# A minibinder against the ABC transporter protein YxlF

The target was YxlF, a putative ATP-binding protein of an ABC transporter. The site combined several of its loops with the exposed face of a helix, and the binder was a 69-residue miniprotein with a long N-terminal loop followed by three helices.

Target sequence, possibly one domain of the protein: MDFPLQVDNLTKVYGRQRGIDGASFTVRPGRIVGLLGPNGSGKSTTLHCITGYHRLSSGGITIAGHPHDTAAAKNRLGFLPDDLPLPESLSGRELLMLHAHLRPGLDLAAAYDLFDVFDLADHLDKYVGDYSHGMKRKLQLVLATAHRPRLLVLDEPLRGLDPEAAILMNTVIERSAGAGNGVLIATHDLFAAERGCDEVVIVSEGRVVTQGAPAELLERHRAANLEALFLALTGIGTGLERKLQHLTHTLDPDRIDPVATEVSGGIS

Starting binder: SDDRIPPLPKDLKWTAEEQARLRRFLRDVDAAERSGGPDAAARIERLLREWTAAMRATPESKRRFDLLV

Co-folded model of the target and the binder:
């Protein structure tokens, strides 16, 4: 049985800094998996190792049963990056034609239909450098899906989209999973992940701290929601309480200057 | 946007030379398709091999190529 994605003890180190350390998880056919964590947690490192941008330090990655760094794996992968520069002096049509030549089985008719649905049809022959952020995201989504990948990897797919584009993006995600393909979504939007992912993988400080279906995780950890679970597992909750206490003191209209009156702390 | 992990290097931005090479490739393939003839497919395959090899010739261009496709 070939899973869309298998990640086995993935480790990537940048000198002395950890990127990700010992991550293991899978994306099964038809499943939407959320890779969740704060900025700096290892989400982007994990995605860039899966896509081949970063070489692993150790471990293994397979895509649809193929080692991730092979042409066979690449042909089965669609990637929507968060902030990857496009060749901005080319048109959207030129980028599509490049993909059509590089990816056997790319469905050009479907790609043009997606351009129409995304309101890109009138912009096909314009320079990508003249596209808005939302237009670039839509173009990247067409390029990521037109070859019908077994694994779709999306880095912050909803960031910066207007409501209509977000609905279209979510529809593509749901249809891809409904066709039996795997979807991996890197995001820090815990509320969206709780509602939209079949499973989540929570990373913190370069490590997987828990994984499973949201409802099962909430029960196992006795948490009210993913946000509460996340704060508890990352230790952010303790630091946040201190900051909230300080902020409340600073903003209190009745406060007395604590420097002028405090010899030793009496606040607990 | 990941403060604890290095951002993507600036060498991921496409150079003017790389974009010009890509445009030439697309133009040459279009010309081969329009001409047709018994060897059109072989000519297109050769153009693709040559362009792909050129794009992968340095580590920087290989990284951009691999991430685009």
């Amino acid at each position: 049985m070939d899973f869309p994605l298998q990640v086995d003890n993935l480790t990537k180190v940048y000198g002395r800094q950890r990127g990700i350390d010992g991550a293991s998880f899978t994306v099964r056919p038809g499943r939407i998996v959320g890779l969740l964590g704060p900025n700096g947690s290892g989400k982007s490192t994990t995605l860039h190792c899966i896509t081949g941008y970063h070489r692993l330090s150790s471990g293994g990655i397979t895509i649809a049963g193929h080692p991730h760094d092979t042409a066979a794996a690449k042909n089965r992968l669609g990637f929507l990056p968060d902030d990857l520069p496009l060749p901005e002096s080319l048109s959207g049509r030129e980028l599509l034609m490049l993909h059509a030549h590089l990816r056997p089985g790319l469905d050009l008719a479907a790609a043009y239909d997606l351009f129409d649905v995304f309101d890109l049809a009138d912009h096909l022959d314009k320079y990508v450098g003249d596209y808005s952020h939302g237009m670039k995201r839509k173009l990247q989504l067409v390029l990521a899906t037109a070859h019908r990948p077994r694994l779709l990897v999306l880095d912050e797919p909803l960031r910066g989209l207007d409501p209509e584009a977000a609905i279209l993006m979510n529809t593509v995600i749901e249809r891809s999973a409904g066709a039996g393909n795997g979807v991996l979504i890197a995001t820090h939007d815990l509320f969206a992940a709780e509602r939209g992912c079949d499973e989540v993988v929570i990373v913190s400080e370069g490590r997987v701290v828990t994984q499973g279906a949201p409802a099962e995780l909430l029960e196992r950890h006795r948490a009210a929601n993913l946000e509460a679970l996340f704060l508890a597992l990352t230790g952010i909750g303790t630091g946040l309480e201190r900051k909230l206490q300080h902020l409340t003191h600073t903003l209190d209209p009745d406060r007395i200057d604590p420097v002028a009156t405090e010899v030793s702390g009496g606040i607990s | 946007s990941d403060d604890r992990i290095p951002p993507l290097p600036k060498d991921l931005k496409w150079t003017a030379e790389e974009q010009a090479r890509l445009r030439r490739f697309l133009r040459d393939v279009d010309a081969a398709e329009r001409s047709g003839g018994p060897d059109a497919a072989a000519r297109i395959e050769r153009l693709l091999r040559e362009w792909t090899a050129a794009m992968r010739a340095t580590p920087e261009s290989k990284r951009r190529f691999d991430l685009l496709v």

All structures and outcomes here were computed, and none was measured. Each mutant was made from the running best and compared with it.

## The first helix and the loop leading into it

The first mutant had tyrosine in place of Leu26, and the predicted verdict was greatly reduced binding. From the binder's first helix, the leucine had rested against Glu94 and Met97 on the target helix. With tyrosine, the binder could not be placed reliably, so there were no new contacts to inspect. Probably the long, rigid ring did not fit where the helices met. The starting design remained the running best.

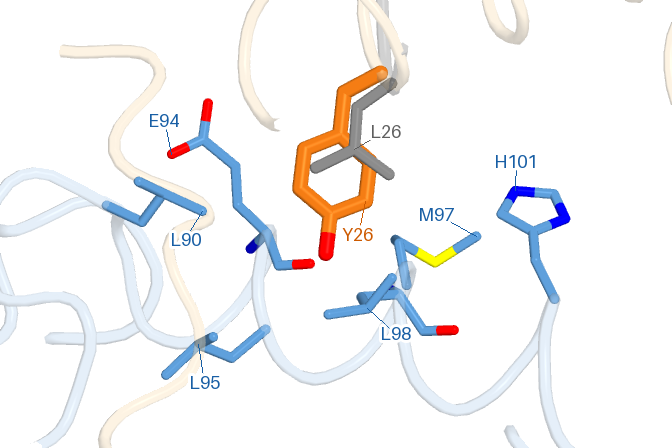
Tyrosine (orange) in place of Leu26 (gray), laid onto the earlier pose, with target residues including Glu94, Met97 and Leu98 in blue. Here and below, any dashes link polar atoms that lie close in one sampled model; the text goes by what most predictions agree on, which may be fewer bonds.

The form with asparagine in place of Trp14 was predicted to grip the target far less tightly. Trp14, in the loop just before the first helix, had lain against the target's Leu86 and Pro87, whereas the mutant had no dependable binding mode. A small polar amide is presumably a poor substitute for a broad indole over such nonpolar side chains.

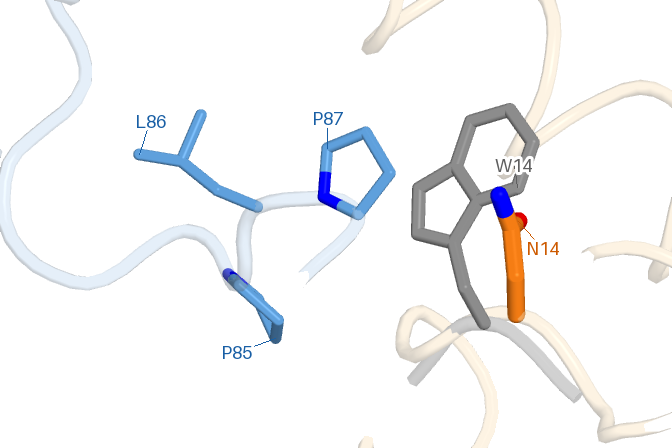
Asparagine in place of Trp14, beside target residues Pro85, Leu86 and Pro87.

## The second helix and the N-terminal loop

With lysine in place of Arg49, computed recognition of the target was about equal to that of the running best. Neither side chain made a lasting contact from this position on the second helix, and the positive charge was conserved. Elsewhere, the binder's Ile5 exchanged the target's Tyr14 for Gly40, to no evident effect. Arginine stayed.

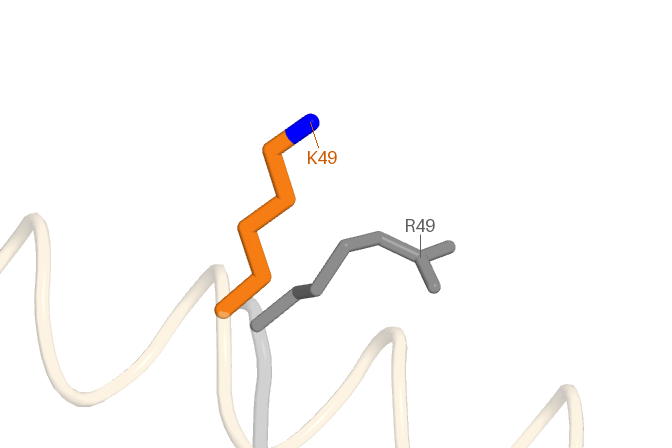
Lysine in place of Arg49, with no target residue near enough to be drawn.

Binding-wise, the mutant with glutamine in place of Lys13 was essentially unchanged in the prediction. The lysine, in the binder's loop, had only grazed the target's Pro85. Glutamine settled against that ring more fully, but the added contact apparently counted for little, and the substitution was not kept.

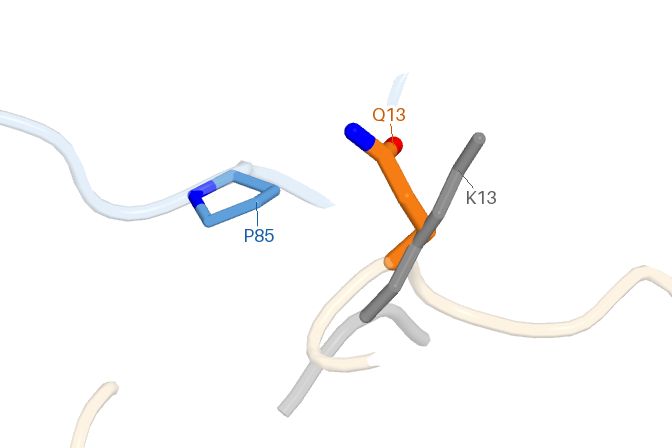
Glutamine in place of Lys13, next to the target's Pro85.

For histidine in place of Asp2, the computed verdict was much the same binding. Near the binder's N-terminus, the aspartate had no regular partner, and histidine merely brushed the target's Arg16. Further along, binder Trp14 gained a hydrogen bond to the target's Pro85 backbone and binder Leu68 met Pro87, while binder Ile5 and Gln19 lost touch with the target's Tyr14 and Leu90, respectively. These shifts brought no net advantage, and Asp2 remained.

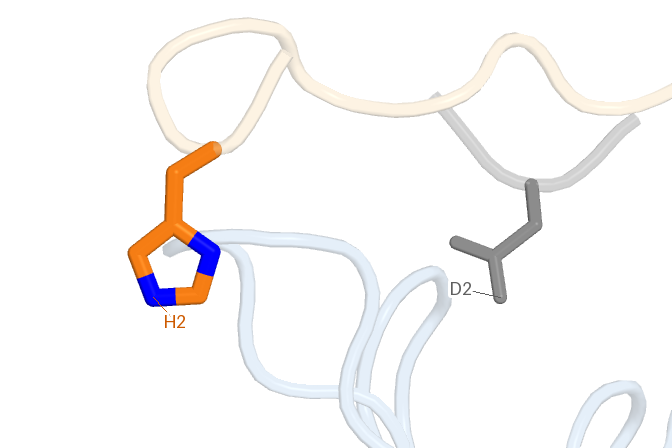
Histidine in place of Asp2, with the old binder laid onto the new pose and no target residue close enough to show.

## The third helix

The form with aspartate in place of Phe65 was modelled as holding the target much less tightly. The phenylalanine had reached from the binder's third helix to the target's Leu102, and after the substitution no convincing complex emerged. The likely cost was twofold: a hydrophobic contact vanished, and a carboxylate that prefers water was left facing a leucine.

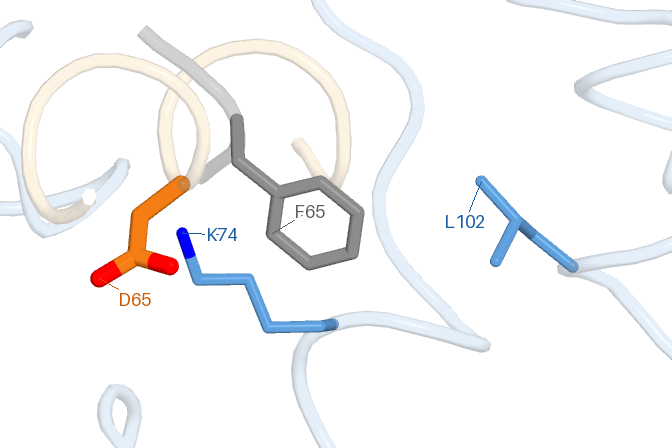
Aspartate in place of Phe65, laid onto the earlier pose, with target residues Lys74 and Leu102.

## Along the N-terminal loop

With glutamate in place of Lys13, predicted recognition was on a par with the running best. Like glutamine, glutamate leaned on the target's Pro85 where lysine had hardly reached it. Since positive, neutral and negative side chains all fared alike, charge seemed to matter little here. Lysine was retained.

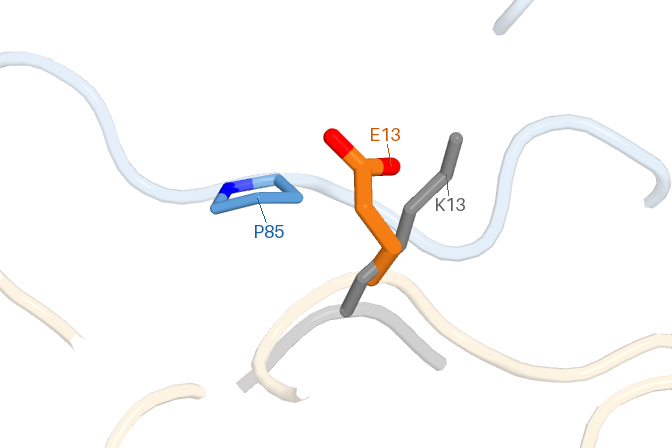
Glutamate in place of Lys13, next to the target's Pro85.

In terms of expected binding, leucine in place of Ile5 left things about as they were. The isoleucine had sat against the target's Tyr14 and Gly42, whereas leucine made only glancing contact with Tyr14 and Thr45. Looser packing carried no clear penalty, which suggested that the exact fit at this end of the loop was unimportant. The running best did not change.

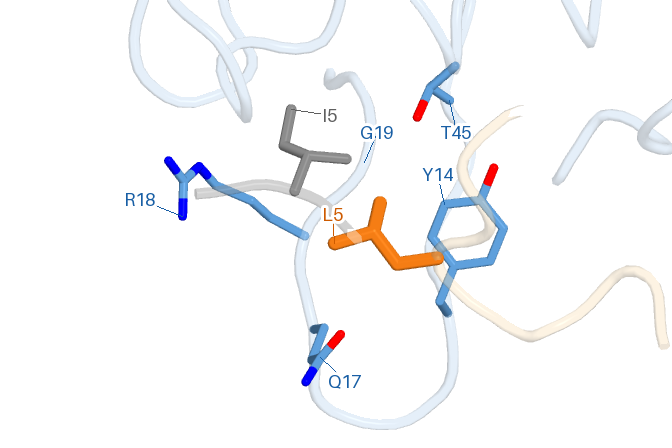
Leucine in place of Ile5, with the old binder laid onto the new pose, near target residues including Tyr14, Gln17 and Thr45.

The predicted verdict on phenylalanine in place of Trp14 was reduced binding. The tryptophan's contacts with the target's Leu86 and Pro87 again gave way to an uncertain placement, although the setback was smaller than with asparagine. An aromatic ring may have recovered part of the packing, but phenylalanine is smaller than tryptophan and lacks the ring NH that can donate a hydrogen bond. Trp14 stayed.

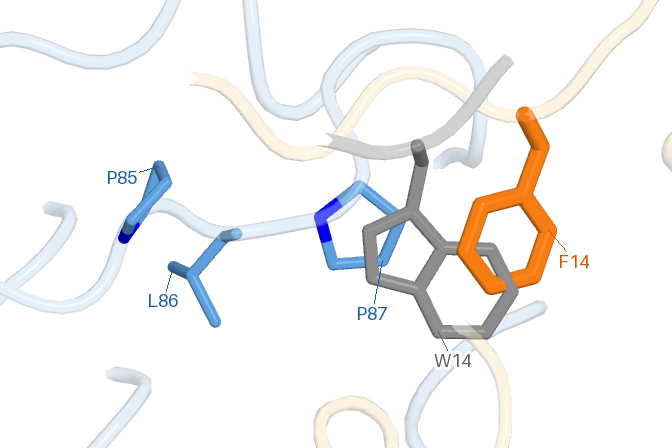
Phenylalanine in place of Trp14, beside target residues Pro85, Leu86 and Pro87.

The form with isoleucine in place of Pro9 was predicted to grip the target far more tightly. Proline had just skimmed the target's Tyr53, but isoleucine nestled among His48, Tyr53, Pro81 and Leu84. Its neighbours adjusted too: binder Lys10 formed a backbone-to-backbone hydrogen bond with the target's Asp83, and binder Pro6 left Tyr14 for Tyr53 and His54. Further off, binder Gln19 lost its contact with the target's Leu90.

The branched side chain plausibly filled a largely nonpolar hollow that proline could not, and removing the proline ring may also have freed the backbone to pair with the target. A single substitution could not separate those effects. This mutant became the running best.

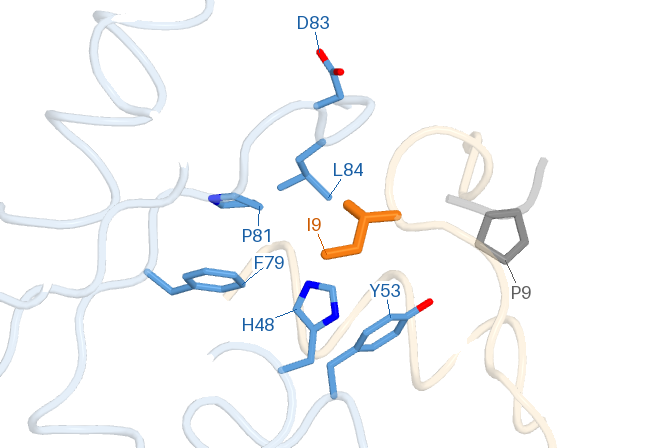
Isoleucine in place of Pro9, with the old binder laid onto the new pose, among target residues including His48, Tyr53, Pro81 and Leu84.

## Around the target helix

With lysine in place of Arg23, modelled recognition roughly matched that of the new running best. From the binder's first helix, arginine had hydrogen-bonded to the backbone of the target's Ser89 and formed a salt bridge with Glu94. Lysine preserved both interactions and also lay against Ser89 and Leu90. Either long, positive side chain seemed able to serve, and arginine was carried forward.

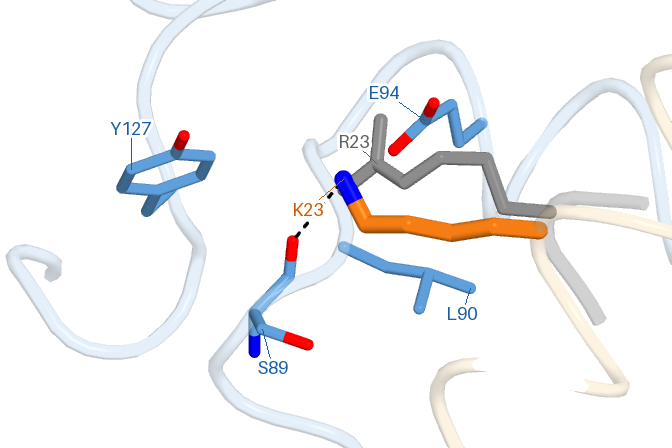
Lysine in place of Arg23, with target residues Ser89, Leu90, Glu94 and Tyr127.

Binding-wise, the mutant with lysine in place of Leu48 was predicted to be improved. On the binder's second helix, leucine had contacted the target's Leu102. Lysine kept that contact, extended along His101 and hydrogen-bonded to the His101 backbone. The binder's first helix also gained packing, with Gln19 against the target's Leu90, Arg23 against Glu94 and Phe25 against Leu102.

Lysine's methylene groups can do some of a leucine's work while its amine reaches a carbonyl, a combination that probably suited the end of the target helix. Lys48 joined Ile9 in the running best.

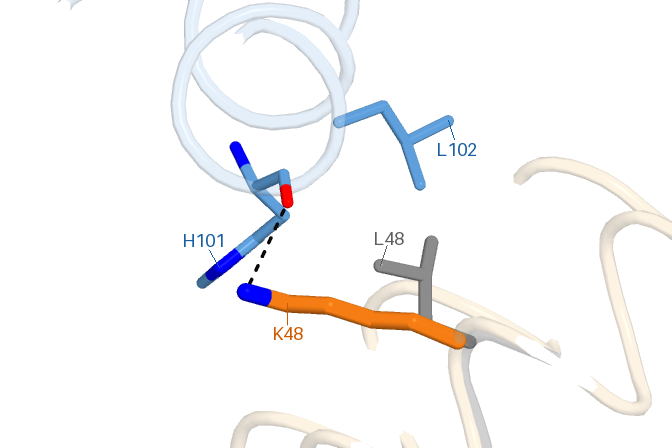
Lysine in place of Leu48, beside target residues His101 and Leu102.

On methionine in place of Leu22, the computed verdict was no appreciable change in binding. Both side chains projected from the first helix to the target's Pro87, Leu90 and Leu98. Methionine is nonpolar, flexible and similar in volume, so it presumably occupied the same space without adding anything. It was not adopted.

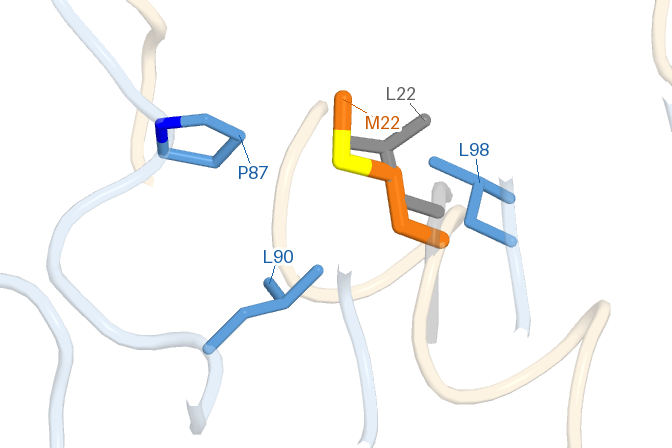
Methionine in place of Leu22, among target residues Pro87, Leu90 and Leu98.

The form with lysine in place of Leu68 was expected to hold the target far more weakly. At the end of the binder's third helix, leucine had tucked against the target's Pro87, Leu95 and His99, with its backbone hydrogen-bonded to His99. The lysine mutant yielded no trustworthy arrangement. The same exchange had helped at position 48, but there the amine had a polar partner, whereas here it was probably forced into a more enclosed, hydrophobic space. Leu68 stayed.

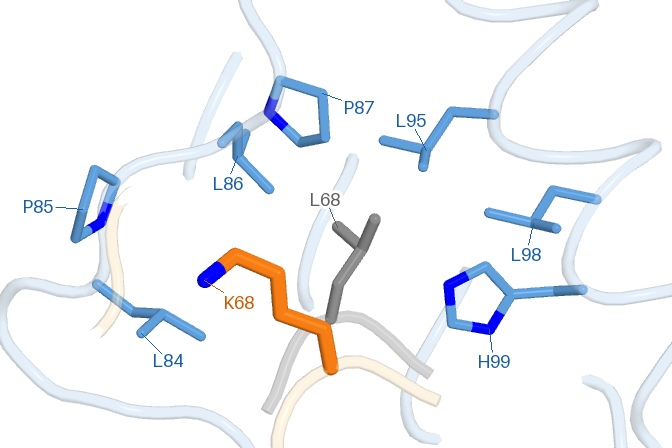
Lysine in place of Leu68, with target residues including Pro87, Leu95, Leu98 and His99.

With phenylalanine in place of Trp51, predicted recognition was improved over the running best. Both rings, on the binder's second helix, met the target's Leu98 and Leu102, so the contacts did not explain the gain. The smaller ring may simply have fitted more comfortably. The substitution was kept.

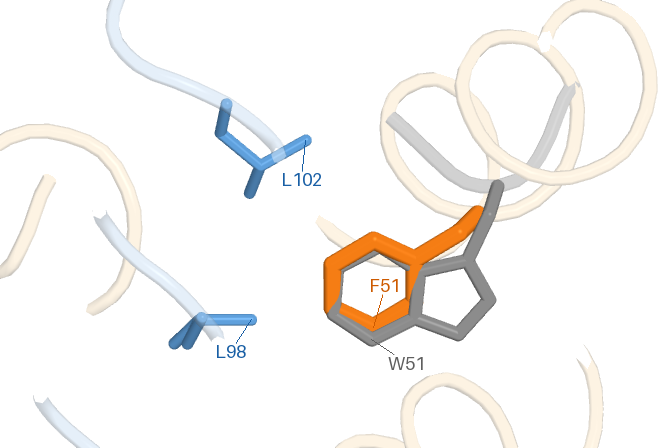
Phenylalanine in place of Trp51, against target residues Leu98 and Leu102.

## The whole interface

The best design overall carried isoleucine in place of Pro9, lysine in place of Leu48 and phenylalanine in place of Trp51. Its predicted binding was far better than that of the starting design, and its interface was modelled with confidence.

Final binder: SDDRIPPLIKDLKWTAEEQARLRRFLRDVDAAERSGGPDAAARIERLKREFTAAMRATPESKRRFDLLV

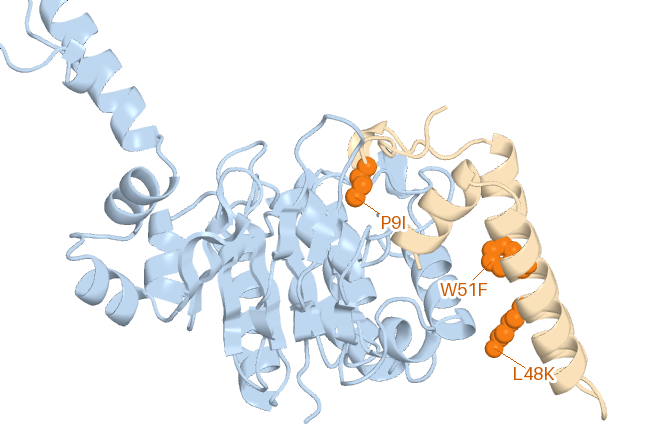
The final complex, with the target in pale blue, the binder in pale orange and the side chains that differ from the start as orange spheres.

Along the binder's loop, the predictions favored a branched hydrophobic residue at position 9, reaching the target's His48, Tyr53 and Leu84, with the adjacent backbone paired to Asp83. They also favored tryptophan at 14, which in the final model covered the target's Leu86 and Pro87 and hydrogen-bonded to the Pro85 backbone.

Against the target helix, they favored nonpolar side chains of well-matched size: leucine at binder positions 26 and 68, leucine or methionine at 22, and phenylalanine at 51 and 65. Long basic residues suited places with a target backbone carbonyl in reach, namely lysine at 48 by the target's His101 and arginine or lysine at 23 by its Ser89.

The substitutions tried at binder positions 2, 5, 13 and 49 made little difference. What the predictions argued against was a smaller residue at 14, a bulky aromatic at 26, and charge in place of the hydrophobic contacts at 65 and 68.